The binder covers a patch of strands and neighboring loops on spore-associated protein A from Streptomycetaceae, a surface of glycines, nonpolar side chains and a few acidic and polar groups. It is a nanobody, and its variants are compared in turn with the working design, the best so far. All structures and outcomes here are computed, so read each binding effect as a prediction, not a measurement.

Target sequence: MTAGLLFVSASAAGAVGYGLCGSGHQLVDSAPIGSLGTAYLTWNAKAGTNCVVVVRKEPGAAVSMNAMIGRDDGVQDVDSGYYTSYAGPVFVNGRGSCIDWGGVIQNQEVNRWNSHCG

Starting nanobody: QLQLVESGGGLVQAGGSMRLSCAASGFISNFLMGWHRQAPGKQRELVAKIAGGTIYYDDSVKGRFTISRDNTKNTVYLQMNSLKVEDTAVYYCAAREFGTFGFIDYWGQGTQVTVSS

Folding the sequences together gives this model.
Amino acid sequence: MTAGLLFVSASAAGAVGYGLCGSGHQLVDSAPIGSLGTAYLTWNAKAGTNCVVVVRKEPGAAVSMNAMIGRDDGVQDVDSGYYTSYAGPVFVNGRGSCIDWGGVIQNQEVNRWNSHCG
Amino acid sequence: QLQLVESGGGLVQAGGSMRLSCAASGFISNFLMGWHRQAPGKQRELVAKIAGGTIYYDDSVKGRFTISRDNTKNTVYLQMNSLKVEDTAVYYCAAREFGTFGFIDYWGQGTQVTVSS
Repeated sequence: MTAGLLFVSASAAGAVGYGLCGSGHQLVDSAPIGSLGTAYLTWNAKAGTNCVVVVRKEPGAAVSMNAMIGRDDGVQDVDSGYYTSYAGPVFVNGRGSCIDWGGVIQNQEVNRWNSHCG
Repeated sequence: QLQLVESGGGLVQAGGSMRLSCAASGFISNFLMGWHRQAPGKQRELVAKIAGGTIYYDDSVKGRFTISRDNTKNTVYLQMNSLKVEDTAVYYCAAREFGTFGFIDYWGQGTQVTVSS
């Protein structure tokens, strides 16, 4: 089924993937990080929070990774380190704000500017 | 260390037009560039921002303000038309880059825009 993602077939909001952002967070966007993985952006309307998690396509030996999320006023959260499977979750209160977000796996990165205002 | 210098502010009558410039000390094509403003007694707010081919405007300025950039001059512009008294503020140029340990933000010193009725 084309609506299913690799993580969706196991659980769209499960313990791996963007489900790491916690219950109440629904997927609002995703962006590939080269061929190495995906950055996921989620939103929890009740809490007013956005969350990013960066997930490797193939877990393995630890590699350099980060997940980043930021508001226009300079408030941001980042998780940077050497990880086997994922970076994040990282959070900001995003109600009424535009969000810049992205992540890195090894030498591959993705940035999304001017995202999800509101 | 990127430096940003705004110019073009001043006094203008309501209904008038004004163009702000932001000169950057270096190459800006990989940066998110933006304009923010702060009116007396209010929090600083985003007015417009531009990254690559994507542009955002706050609802209060849509259709009246235009952000643009000239990468050959490392300069960002804000064209402000149909100005209103509530547009009165200090206008700040801002830049954001994607750094290893988070976003790195750069701010200009600001330029005053005063709209008289």

Numbering is sequential along each chain, not by an antibody scheme. Every replacement is in the binder.

Would you class L32A+G99T as raising, lowering or preserving predicted affinity? Raising it, by a wide margin. In CDR1, A32 still rests on target W113, while T99 in CDR3 only grazes target N66 and M68. Binder T54 gains a hydrogen bond to target N114, and binder T100 now meets target V104. The loops may settle more snugly, but neither replacement can be credited alone. Both enter the working design.

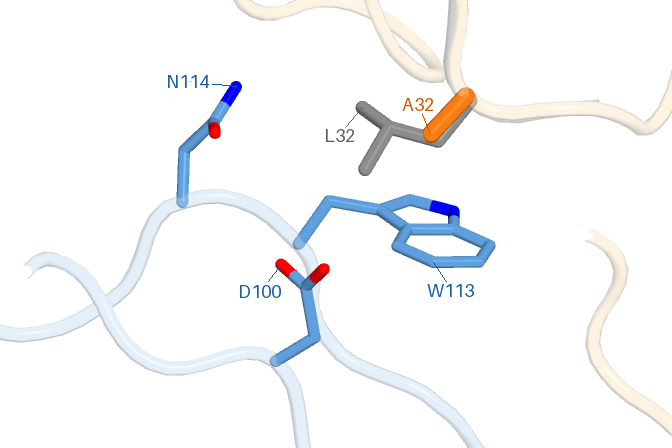
L32A near target D100, W113 and N114, with the old side chain gray, the new one orange and target residues blue. Only one of the repeated predictions is pictured each time, with dashes for its possible hydrogen bonds; the text counts only contacts that most of the models share.

After Y56K+F103L, how well is the binder expected to bind? Less well than before. In CDR2, K56 keeps target C98, loses C117 and forms a salt bridge with D72. In CDR3, F103 lay against target M68, I69, G70, Q76, D100, W101 and W113, whereas leucine packs only against G70. The new salt bridge apparently cannot offset the losses.

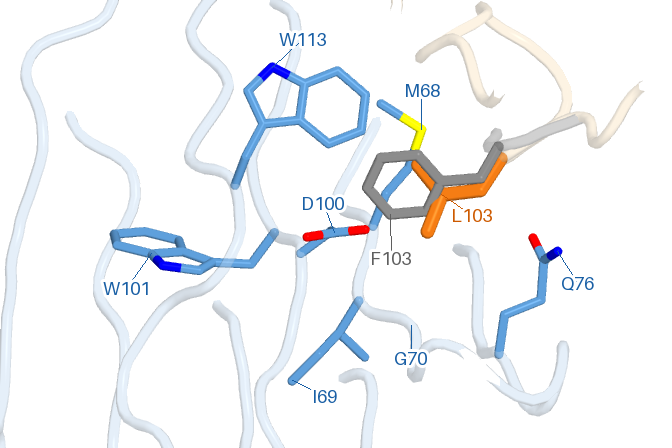
F103L, one of the paired replacements, near target M68, G70, Q76 and W113.

Might F103L alone make a weaker binder? Yes, it is predicted to be weaker. Leucine keeps the backbone hydrogen bond to target Q76 and touches G70 and Q76, but loses the rest of the patch. A broad, flat ring probably covers the space over a glycine better than a branched side chain does. F103 stays.

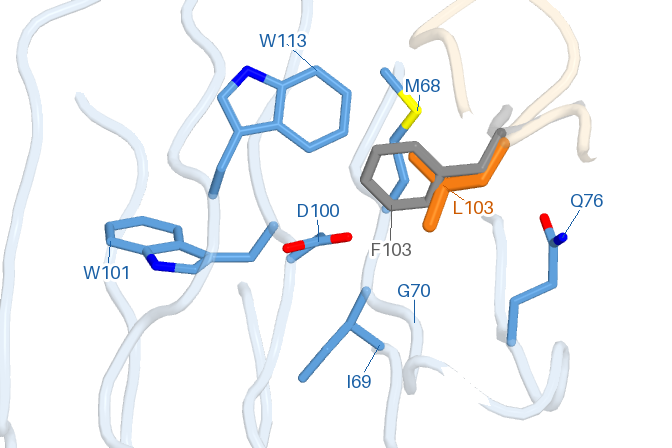
F103L alone, near target M68, G70, Q76 and W113.

Is T54Y worse at binding than the working design? Yes, far worse in the prediction. In CDR2, T54 hydrogen-bonds to target N114; tyrosine instead leans on that residue and bonds to its backbone. Binder T100 and F103 also lose target V104 and W101, respectively, suggesting that the bulky ring disturbs the wider fit. T54 is kept.

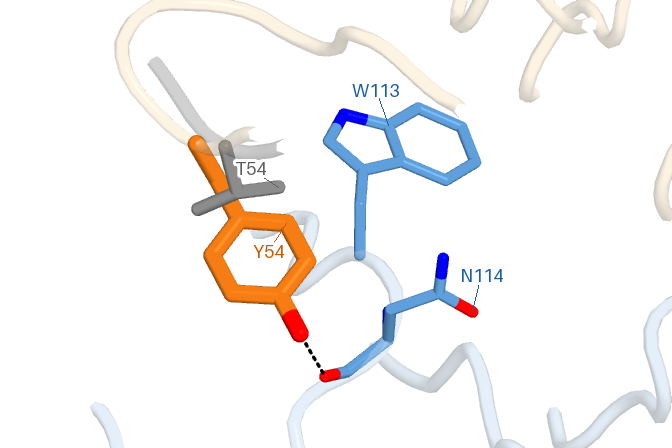
T54Y beside target W113 and N114.

Does K49M+R96W enhance predicted affinity, reduce it or leave it alone? It reduces it sharply. K49 in CDR2 formed salt bridges with target D72 and D100. R96 in CDR3 paired with target D100, bonded to the R71 backbone and lay against W113. The variant cannot be placed reliably, so its contacts are unknown, but removing both positive charges plausibly leaves the aspartates without partners. Neither replacement is retained.

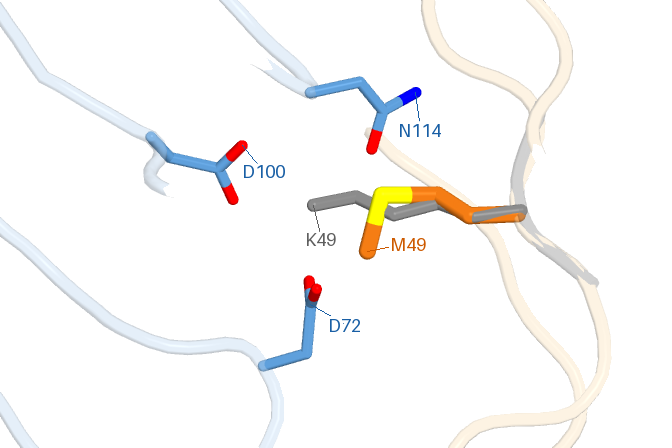
K49M, overlaid on the earlier design's pose, near target D72, D100 and N114.

With T100V, how well should the binder bind? Probably about as well as before. This CDR3 position hydrogen-bonds to target N66 through its backbone and touches V104. Valine, similar in shape, does both, so the hydroxyl seems dispensable. The working design is unchanged.

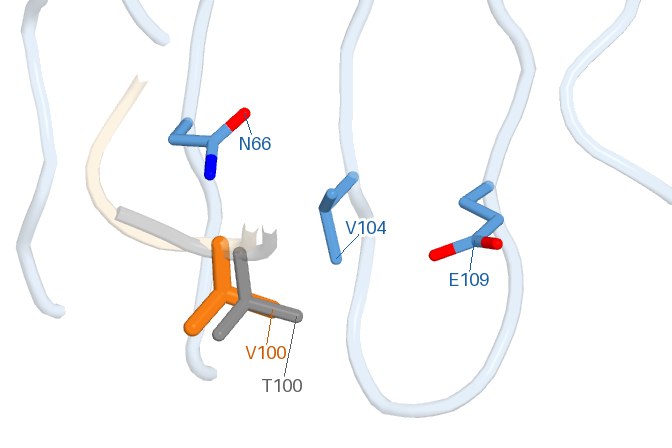
T100V near target N66, V104 and E109.

Can you tell whether R96W by itself weakens binding? It does, severely, according to the prediction. No dependable bound arrangement emerges, even with binder K49 present. Tryptophan offers a large surface but cannot replace arginine's salt bridge to target D100, and it may also fit poorly. R96 stays.

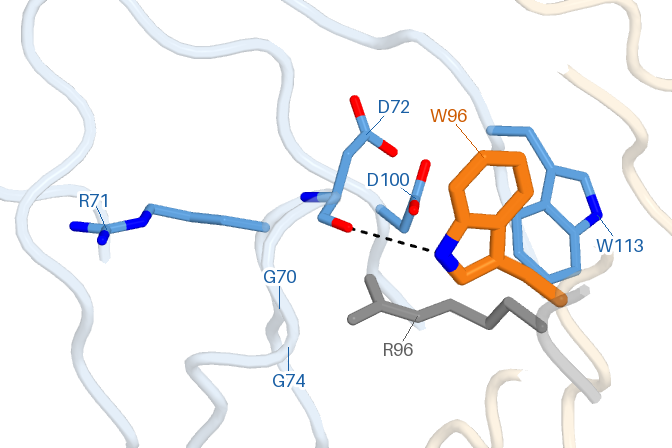
R96W near target R71, D72, D100 and W113.

Does Y56Q+F101L bind worse than the working design? No, they are predicted to be comparable. Q56 holds target C98 while losing C117, and L101 in CDR3 skims target N66, V78 and S80 as phenylalanine did. Neither ring appears essential, but the pair is not adopted.

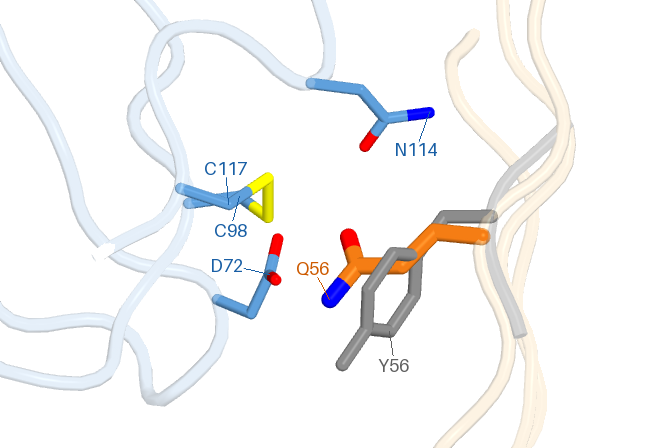
Y56Q near target D72, C98, N114 and C117.

Is G102S best classed as affinity-enhancing, affinity-reducing or neutral? Neutral, as modelled. At this CDR3 position, both glycine and serine merely brush target M68, Q76 and V78. Packing by nearby binder residues against target V104 and Q76 slips without evident cost. The working design keeps glycine.

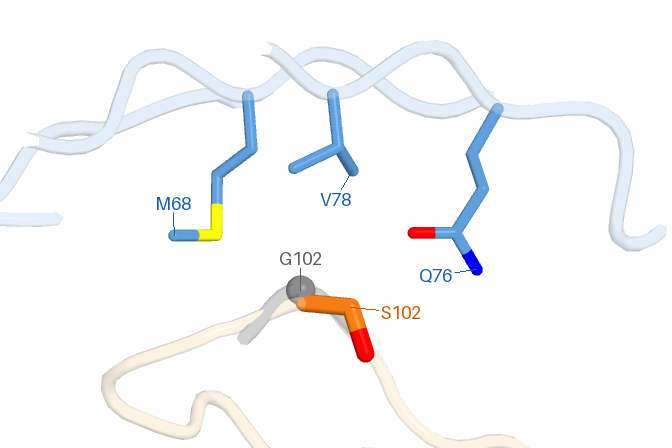
Binder G102S beside target M68, Q76 and V78.

After A51G, how well is the binder predicted to bind? Better than before. In CDR2, A51 pressed against target W113, whereas glycine hardly reaches W113 or N114. Binder K49 now hydrogen-bonds to target N114 through its backbone. Losing the methyl group may let the loop relax, though the contacts do not clearly explain the gain. A51G joins the working design.

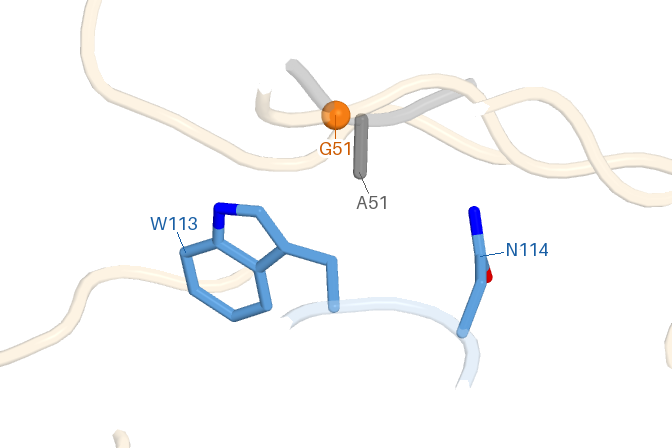
A51G beside target W113 and N114.

Might Y56W+R96S give a weaker binder? Yes, a much weaker one is predicted, with no trustworthy placement on the target. Binder Y56 had rested on target C98 and N114. Serine is short and uncharged, so it cannot reproduce the salt bridge from R96 to target D100. That fits the R96W result, although Y56W may contribute. Both are set aside.

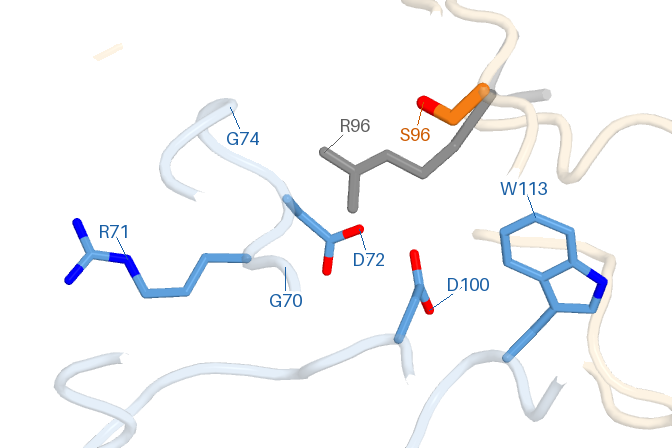
R96S, overlaid on the earlier design's pose, near target R71, D72, D100 and W113.

Is T54L+T99N a poorer binder than the working design? Yes, its computed binding is far poorer. Leucine lacks threonine's hydroxyl and bonds to target N114 only through its own backbone, while N99 just grazes target M68. Binder K49 also loses its hydrogen bond to target N114. Alongside T54Y, this suggests that position 54 suits a small polar residue, but the two effects are not separated here. Both threonines stay.

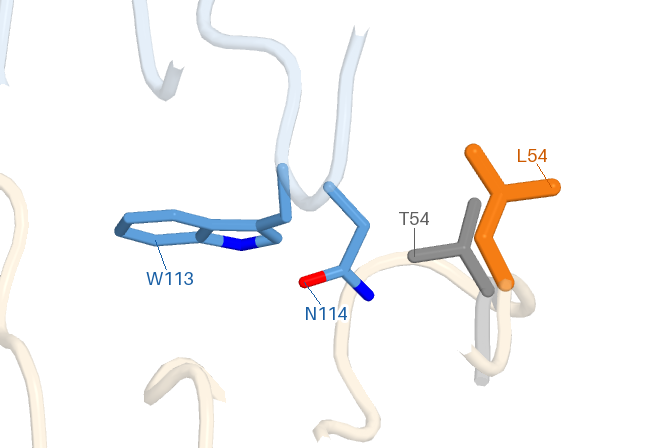
T54L beside target W113 and N114.

Would you call T99Q favorable, unfavorable or neutral for predicted affinity? Unfavorable. Threonine and glutamine both make only glancing contact with target N66 and M68, so the contacts offer no explanation. Threonine's branching near the backbone may help shape CDR3, and it is retained.

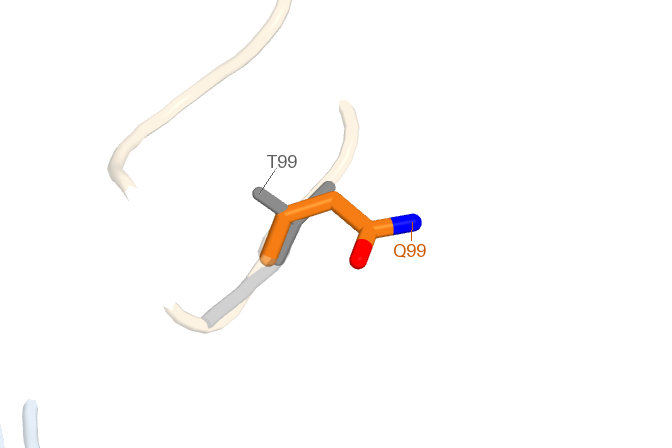
T99Q, with no target residue close enough to be drawn.

How well should the binder bind after F98N? Probably far less well. In CDR3, F98 spread across target M68, G102, G103, V104, E109, V110, N111 and W113. Asparagine reaches only M68 and N111, adding a hydrogen bond to the latter. That bond seems a poor exchange for a ring covering exposed strands, and F98 stays.

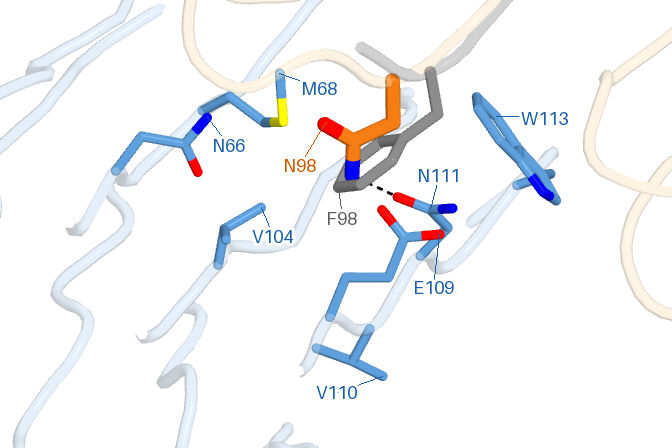
F98N near target M68, V104, E109, N111 and W113.

Could you say whether K49F+F98I weakens binding? It is predicted to do so greatly, and the variant's position on the target is uncertain. Phenylalanine cannot form lysine's salt bridges with target D72 and D100, and isoleucine lacks the flat face that covered target G102 and G103. Either loss could be responsible, and neither replacement is kept.

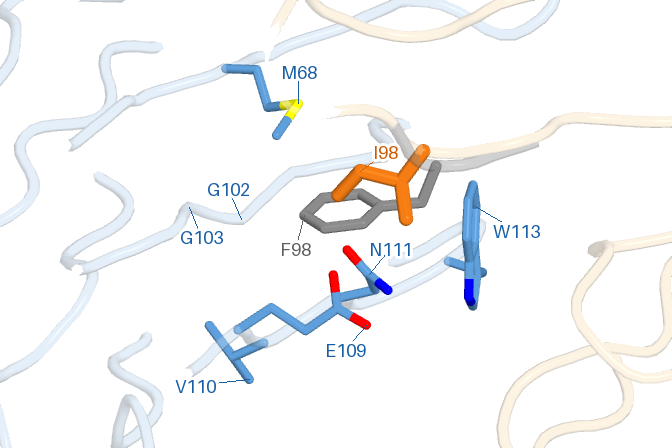
F98I, overlaid on the earlier design's pose, near target M68, G102, G103, N111 and W113.

Is N30D worse at binding than the working design? No, their predicted binding is similar. This CDR1 position scarcely meets target W113 before or after, so the added charge probably lies too far toward the edge to matter. N30 remains.

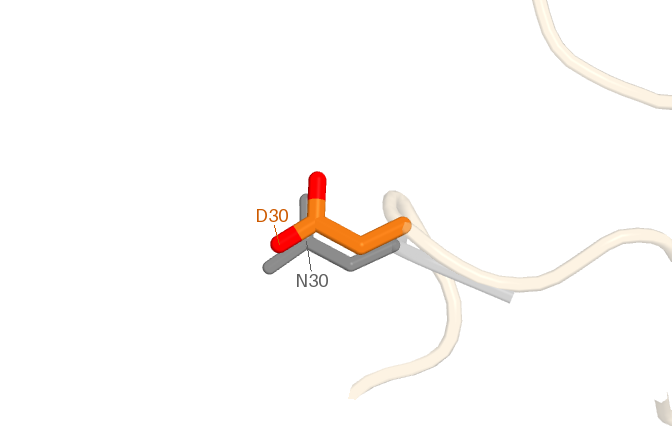
N30D, with no target residue near enough to appear.

Does R96D+T100D raise, lower or preserve expected affinity? It lowers it greatly, leaving no reliable model of the complex. Binder D96 would put a negative charge opposite target D100, likely turning attraction into repulsion. The other new aspartate would sit by nonpolar target V104. Their separate costs are unknown, and the pair is dropped.

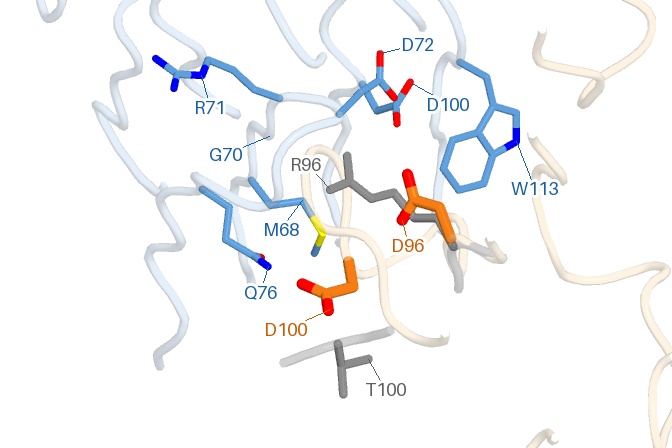
R96D+T100D, overlaid on the earlier design's pose, near target M68, R71, D72, D100 and W113.

The best design overall carries L32A+A51G+G99T. It is predicted to bind far better than the start, with a confidently modelled interface.

Its sequence: QLQLVESGGGLVQAGGSMRLSCAASGFISNFAMGWHRQAPGKQRELVAKIGGGTIYYDDSVKGRFTISRDNTKNTVYLQMNSLKVEDTAVYYCAAREFTTFGFIDYWGQGTQVTVSS

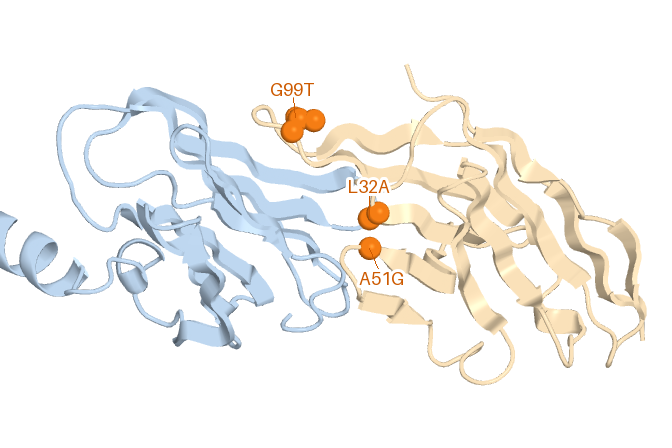
The final complex, with the target pale blue, the binder pale orange and side chains that differ from the start as orange spheres.

Against this target, the predictions favor positive charges facing the aspartates and flat rings covering the glycine-rich strands. On the binder, that means R96 and probably K49, which was never replaced alone, together with phenylalanines at 98 and 103. They also favor small residues near target W113 and N114, namely binder G51, polar T54 and possibly A32, plus threonine over glutamine at 99. Binder positions 30, 56, 100, 101 and 102 appear to tolerate at least some modest changes. The replacements to avoid are those that remove or reverse the positive charges, trade either central ring for a smaller side chain, or put bulk at position 54.